# Mutating a nanobody against acyl carrier protein

A phenylalanine stands out from one helix of the target, with methionines and glutamates in the turns that follow it. The target is an acyl carrier protein from Gammaproteobacteria, and the binder is a nanobody (VHH). The structures and binding effects described here may be plausible, but all are computed and none is measured.

Target sequence: MNTRKNEIERRICELLASYLESSNHPELEAHGEITGDTNLASDFTLDSFQIMEFMMEIEESFDILIDVNSLSNSHTVSDLAEIVISSLDDTAG

Starting nanobody: QVQLVESGGGLVQAGGSLRLSCAASGIDVEDFLVAWYRQDPGKQRALVARIFDPKFTRYDDSVKGRFTISRDNAKNTVHLQMNSLKPEDTAVYYCNAVDINLESDYWGQGTQVTVSS

Predicted starting complex, target first:
Amino acid sequence: MNTRKNEIERRICELLASYLESSNHPELEAHGEITGDTNLASDFTLDSFQIMEFMMEIEESFDILIDVNSLSNSHTVSDLAEIVISSLDDTAG
Amino acid sequence: QVQLVESGGGLVQAGGSLRLSCAASGIDVEDFLVAWYRQDPGKQRALVARIFDPKFTRYDDSVKGRFTISRDNAKNTVHLQMNSLKPEDTAVYYCNAVDINLESDYWGQGTQVTVSS
């Protein structure tokens, strides 16, 4: 039963596509699809500032506060979805 | 060396206001993710508010509409304006700054906020 994670990954994929479109990122047109396996740094060559900026957009979209210590190892949409799930569980209390 | 120094805490009656300040030295706050955390006795620190680049501010649901985080780059200081304070806001408040490359973080010593009913 991975329905919750799959839904969160889908929302993150939509946010990433929107972020890349709004910033006119040069690799967006060349890249096929955004999936849970997509790596922000290697697939779109995002630097640390852009990755942090995207993480803040995730926080706003899900209305959560992400533990910044968990960001140091996050590279894929799937990894980010796990972080979002952890934050939602902490915030729901 | 990096230092974060919190100030502005104290005792206030419920419904009152306080303004916390986090003065930084050794770093430029504009290059950092800066946050306020609070810690209740016997509990872990909880994120209260965070600012990154002036357009990205986030708040815990319990303080939305009452607290405002802001940044003064000229004074290298981050503020937390706390209005409509409640006894539940009683805690030690800590300033936290994280490098945008996520390689290091820094904490202040904390400032006590006590809200009496």

Residues are numbered sequentially along each chain, not by an antibody scheme. Each variant is built on the best design so far, called the reference, and is compared with it. The first reference is the starting nanobody, which has no reliably predicted position on the target.

## F52N

F52N, in the binder's CDR2, makes predicted binding weaker. A large aromatic ring gives way to a small polar amide, so the loss of hydrophobic surface is a possible cause. Neither design docks convincingly, however, and there are no contacts against which to check that idea. The binder keeps F52.

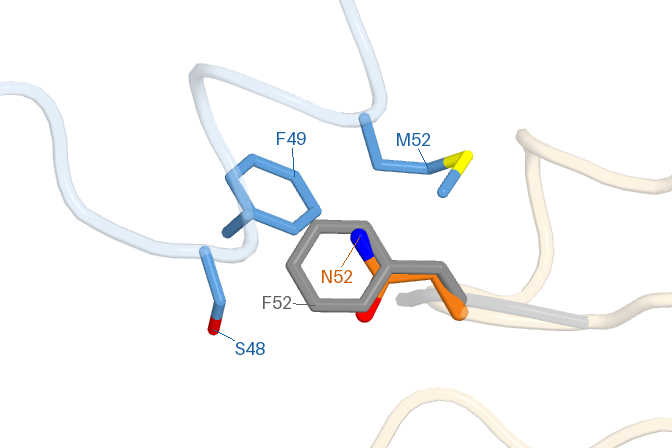
F52N near target S48, F49 and M52, with the old binder laid onto the new pose, the old side chain in gray, the new one in orange and target residues in blue. Only one of the repeated predictions is pictured each time, with dashes for its possible hydrogen bonds; a bond that most other predictions lack is treated as absent in the text.

## Y59T

With Y59T, predicted binding is essentially unchanged. Threonine keeps a hydroxyl at this CDR2 position but removes the ring. The nanobody's placement is uncertain with either residue, and the mutation is not carried forward.

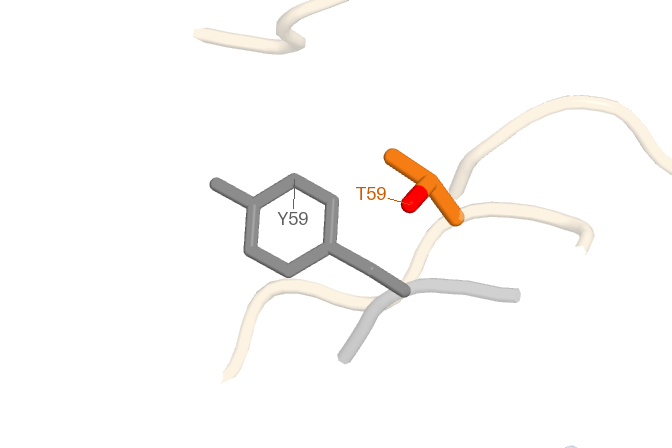
Y59T, with no target residue close enough to be drawn.

## F56Y/T57L/R58E

The triple mutation F56Y/T57L/R58E is computed to be unfavorable. Along one stretch of CDR2, it adds a hydroxyl to a ring, replaces a small polar side chain with a hydrophobic one, and reverses a positive charge. A new glutamate could be unwelcome on such an acidic target, but there is no dependable model of the complex, and the three effects cannot be separated. The starting design remains the reference.

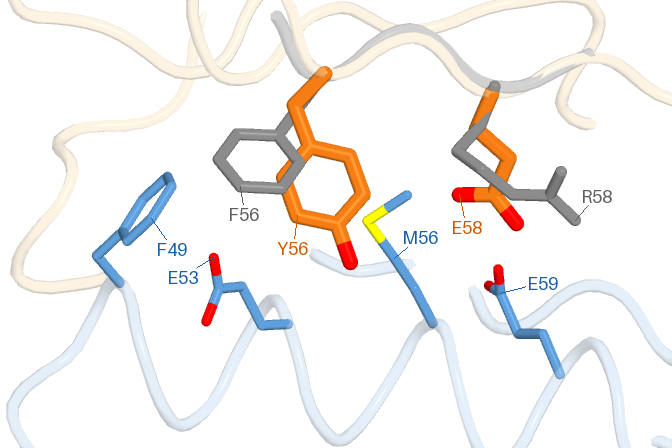
R58E and F56Y with target F49, E53, M56 and E59, the old binder overlaid on the new pose.

## L33N/R50I

Predicted binding is weaker with L33N/R50I. The mutations run in opposite chemical directions: CDR1 position 33 becomes polar, while CDR2 position 50 loses its charge and becomes hydrophobic. The binding mode stays unresolved, so contacts cannot show which change is responsible. Both are dropped.

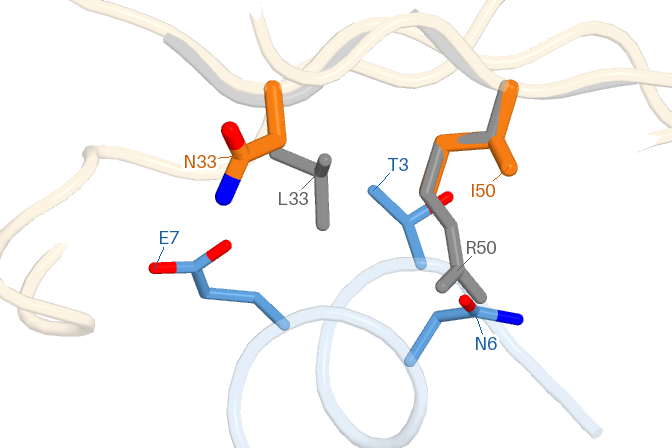
R50I and L33N with target T3, N6 and E7, the old binder overlaid on the new pose.

## R50L

R50L on its own is computed to be unfavorable. Again there is no trustworthy pose to inspect. Both variants that put an aliphatic side chain at binder position 50 fall behind the reference, which suggests that arginine's charge, reach or hydrogen bonding is useful here. R50 stays.

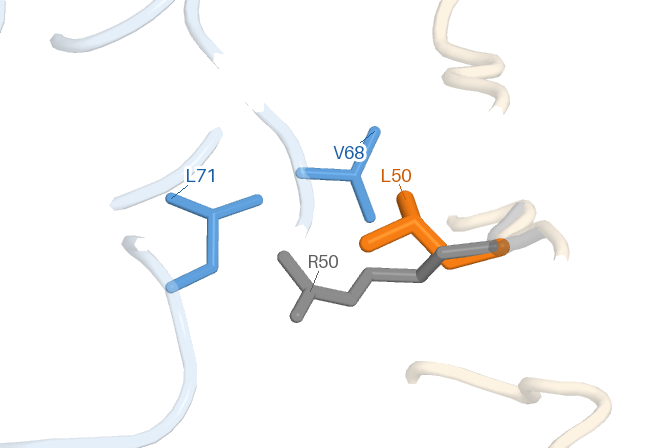
R50L with target V68 and L71, the old binder overlaid on the new pose.

## L102G

L102G, in CDR3, leaves predicted binding about where it was. Glycine removes the whole side chain and gives the backbone more freedom. Because neither design has a well-defined position on the target, the result says little about what this leucine might do in a formed interface. The reference does not change.

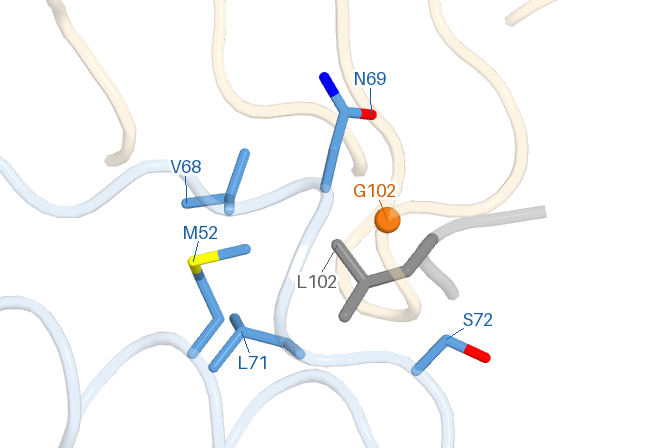
L102G with target M52, V68, N69, L71 and S72.

## F56Y/Y59F/E103L

F56Y/Y59F/E103L makes predicted binding stronger, and the nanobody now takes up a defined position on the target. In CDR2, the ring of Y56 lies against target E53, M56 and E57, and the residue forms a hydrogen bond to E57. Tyrosine suits such a mixed surface, since its ring can cover methionine and the carbon stems of glutamates while its hydroxyl can donate to a carboxylate.

In CDR3, L103 meets target L71, a hydrophobic pairing for which the original glutamate would be poorly suited. Binder F59 makes no lasting contact with the target. The contacts offer reasons at positions 56 and 103, but none of the mutations is tested alone, so the gain belongs to the set. This variant becomes the reference.

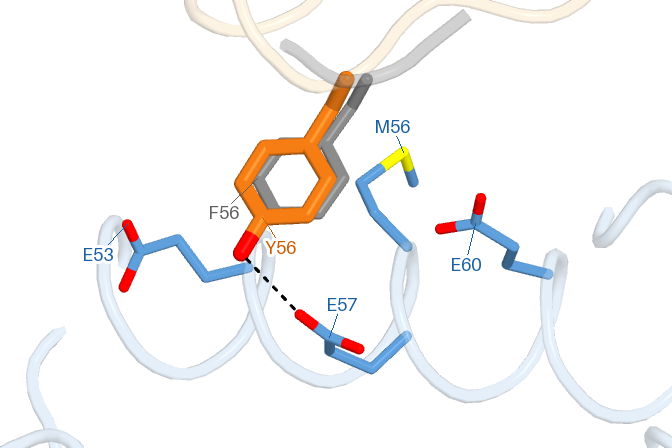
F56Y with target E53, M56, E57 and E60.

## F52G

Predicted binding is much weaker with F52G. In the reference, binder F52 rests on target F49, M52, E53 and M56, a largely hydrophobic patch spanning neighboring helical turns. With glycine, the model no longer settles on a complex. The likely reading is that this patch needs a side chain to cover it, although extra flexibility in CDR2 may add to the loss. The mutation is discarded.

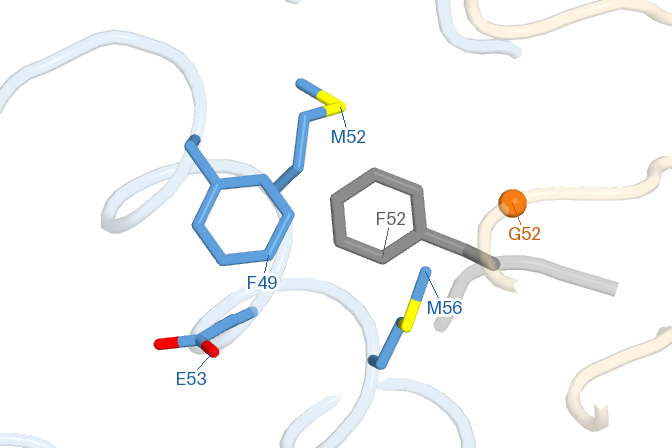
F52G with target F49, M52, E53 and M56.

## L103F

L103F is computed to be roughly neutral. Leucine at this CDR3 position touches target L71, and phenylalanine keeps that contact while extending to S72. The site appears to accept either an aliphatic or an aromatic side chain, with no clear reward for the extra bulk. The reference retains L103.

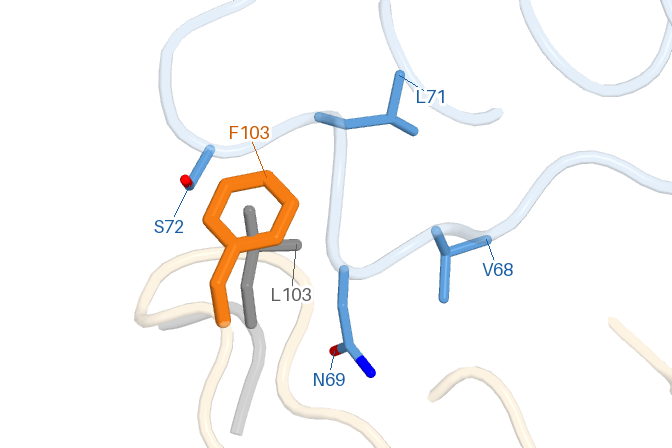
L103F with target V68, N69, L71 and S72.

## F52W/V98P/I100Y

The combination F52W/V98P/I100Y is computed to be strongly unfavorable. All three binder positions are at the interface in the reference. F52 covers the patch around target M52, while in CDR3, V98 contacts target V68 and I100 sits against target S48, F49 and M52.

The variant loses its defined pose. Two larger aromatic side chains may crowd the same part of the helix, or proline at 98 may distort CDR3, but the result cannot distinguish these explanations. None of the three is kept.

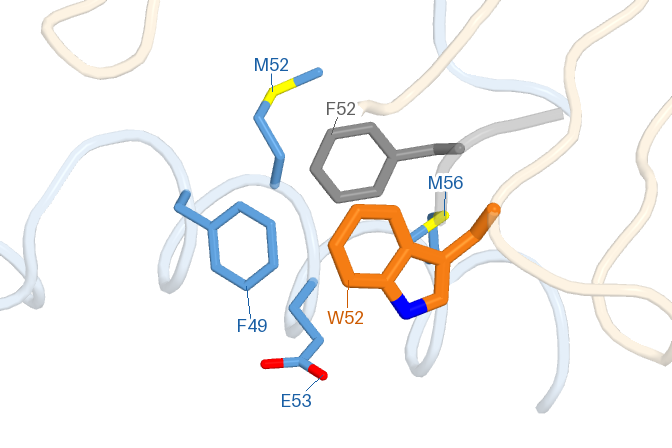
F52W with target F49, M52, E53 and M56.

## D53T

With D53T, predicted binding is stronger. In the reference, this CDR2 aspartate lies close to target E53, bringing like charges together. Threonine removes the binder's charge and makes contact with the ring of target F49. Relief of repulsion and the added packing probably both contribute, and because this is a single mutation, the gain can be assigned to the position. The T53 variant is the new reference.

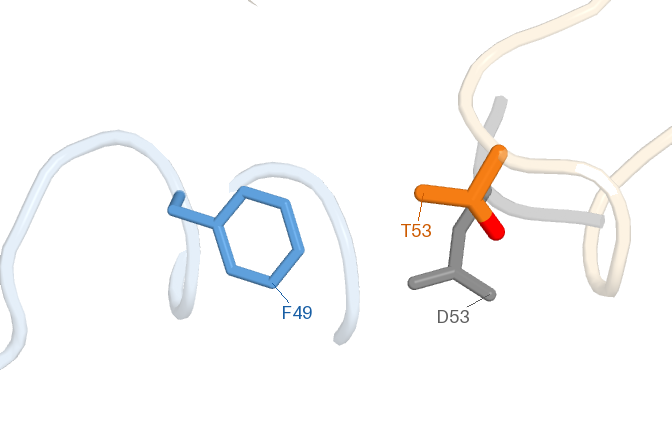
D53T with target F49.

## Y56P/I100G

Y56P/I100G makes predicted binding far weaker, and the nanobody can no longer be placed reliably. Proline has neither the aromatic ring that binder Y56 lays across target E53, M56 and E57 nor its hydroxyl for hydrogen bonding. Glycine removes the side chain with which binder I100 reaches target S48, F49 and M52. Stripping contacts from two loops at once plausibly explains the size of the loss, though each mutation's share is unknown. The reference stands.

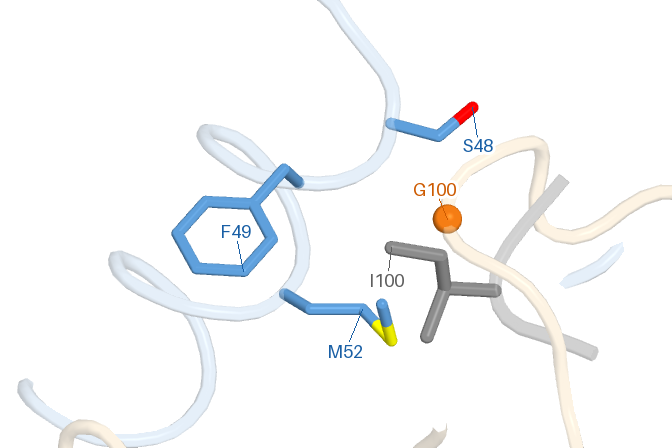
I100G with target S48, F49 and M52.

## T53Y/Y56K/I100N

T53Y/Y56K/I100N is computed to be highly unfavorable. In the reference, binder T53 and I100 both touch target F49, and the variant makes one much bulkier and the other polar. Lysine at binder position 56 might seem a good match for target E53 and E57, but it gives up the flat ring that also covers M56. No convincing complex remains, so any benefit from the charge is evidently insufficient in this combination. All three mutations are dropped.

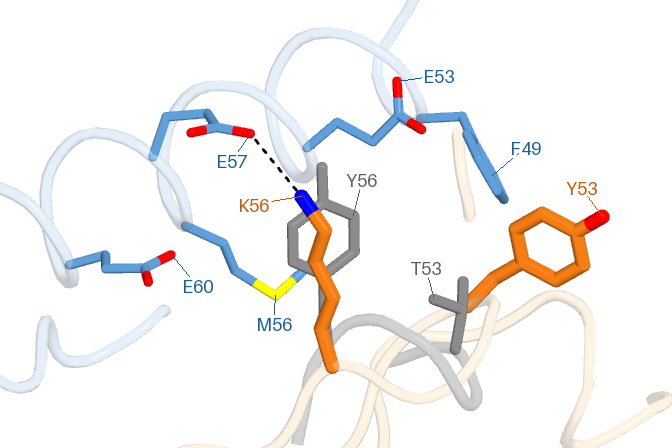
Y56K and T53Y with target F49, E53, M56, E57 and E60.

## F52L/I100P

Predicted binding is stronger with F52L/I100P. In the current reference, binder F52 contacts target F49, M52 and E53, and leucine keeps these while also reaching M56. P100 sits against target S48, F49 and M52, just as isoleucine does. Nearby binder residues adjust: L33 trades target V68 for M52, and R58 gains packing against target M56 and E59.

Position 52 evidently does not require an aromatic ring, and leucine offers hydrophobic bulk that asparagine and glycine lack. At position 100, proline is compact and nonpolar and may also stiffen the loop. These are inferences, since the two mutations arrive together. Both are carried into the new reference.

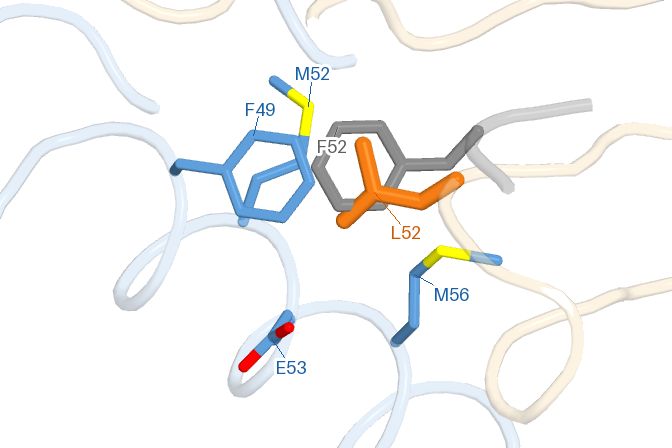
F52L with target F49, M52, E53 and M56.

## N101A/S104V

The CDR3 pair N101A/S104V has no appreciable effect on predicted binding. Binder N101 forms a hydrogen bond to target S48, whereas alanine only grazes that serine. Position 104 has no persistent contact as either serine or valine. The hydrogen bond may be worth little, as is common when water can satisfy both partners, although opposing effects of the two mutations cannot be excluded. The reference is unchanged.

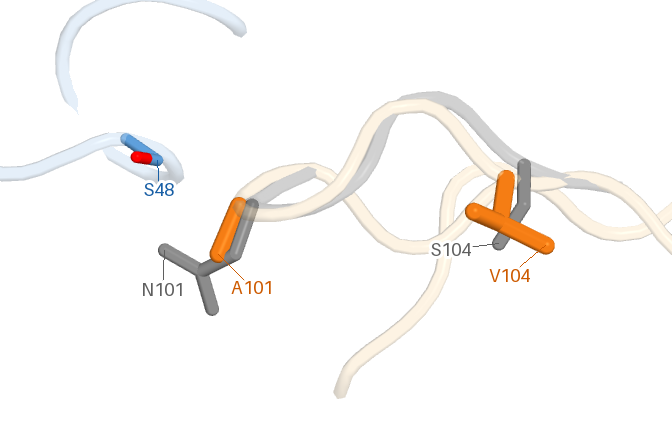
N101A and S104V with target S48.

## T53I/L103A

T53I/L103A gives weaker predicted binding. Isoleucine at binder position 53 still contacts target F49. At 103, however, the reference leucine lies against target L71 and S72, and alanine fails to hold either contact. Binder L33 regains target V68, which does not make up the difference. Uncovering L71 is a plausible cause, but a cost from the larger residue at 53 is also possible. Neither mutation is kept.

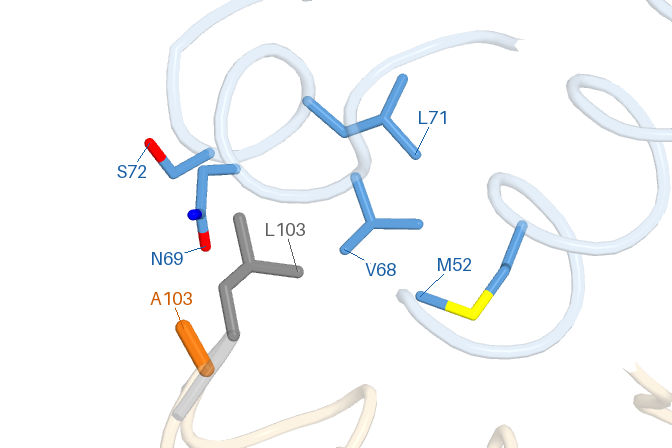
L103A with target M52, V68, N69, L71 and S72.

## N101A/D105H

N101A/D105H is computed to be favorable. As before, alanine at 101 gives up the hydrogen bond to target S48 and makes only glancing contact. Further along CDR3, D105 has no stable partner on the target, while histidine forms a hydrogen bond to target N69 and removes a negative charge from a binder facing an acidic protein.

The neutral result for N101A/S104V hints that the difference lies at position 105, although D105H is never tested alone. The variant becomes the reference with both mutations.

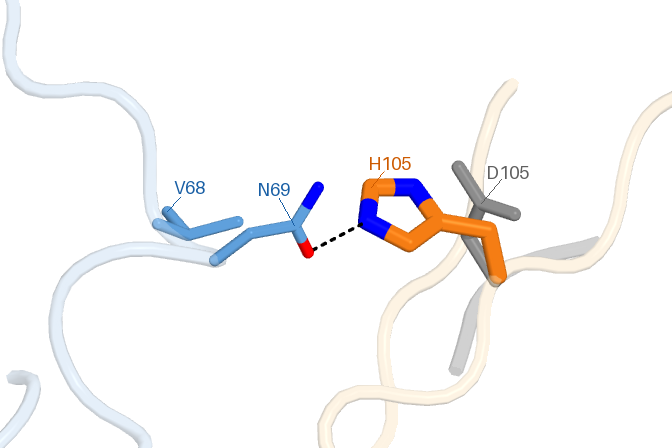
D105H with target V68 and N69.

## The resulting design

The best design overall carries F52L/D53T/F56Y/Y59F/I100P/N101A/E103L/D105H. Its predicted binding is much stronger than that of the starting nanobody, and its interface is modelled with confidence.

Final nanobody: QVQLVESGGGLVQAGGSLRLSCAASGIDVEDFLVAWYRQDPGKQRALVARILTPKYTRFDDSVKGRFTISRDNAKNTVHLQMNSLKPEDTAVYYCNAVDPALLSHYWGQGTQVTVSS

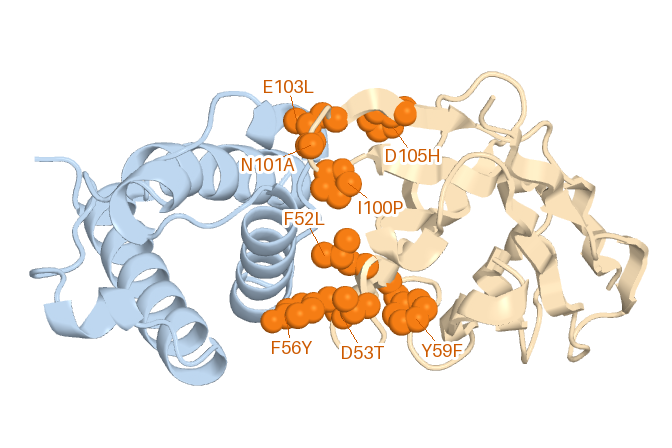
The whole final complex, with the target in pale blue, the binder in pale orange and the side chains that differ from the start as orange spheres.

Several unchanged binder residues take part in this interface. R50 lies against target M56, forms a salt bridge with E59 and hydrogen bonds to the backbone of I66, which may explain why replacing it is computed to be unfavorable. R58 contacts target M56, E59 and L65, bonds to the backbone of E59 and I64, and pairs its charge with E60 and D63. Binder L33 touches both M52 and V68 of the target. In the framework, L47 meets target L65, and K64 forms a salt bridge with target D63, though binder D61 leaves a like charge near that same aspartate.

## What this target wants from a binder

The predictions favor medium-sized, uncharged side chains over target F49, M52 and M56, supplied here by binder L52, T53 and P100. Where this patch meets the glutamates, the favored designs have a tyrosine at binder position 56, which both packs and hydrogen bonds. Toward target E59, E60 and D63, the modelled interface uses positive charge from binder R50, R58 and K64. Along target V68 to S72, it uses V98, a leucine or phenylalanine at 103, and a hydrogen-bonding histidine at 105.

The predictions argue against an acidic residue beside target E53, a tiny or polar residue at binder position 52, and an aliphatic replacement for R50. With less certainty, because the evidence comes from combined mutations, they also disfavor crowding target F49 with larger aromatics, losing the tyrosine ring at binder position 56, placing glycine or asparagine at 100, and trimming 103 to alanine.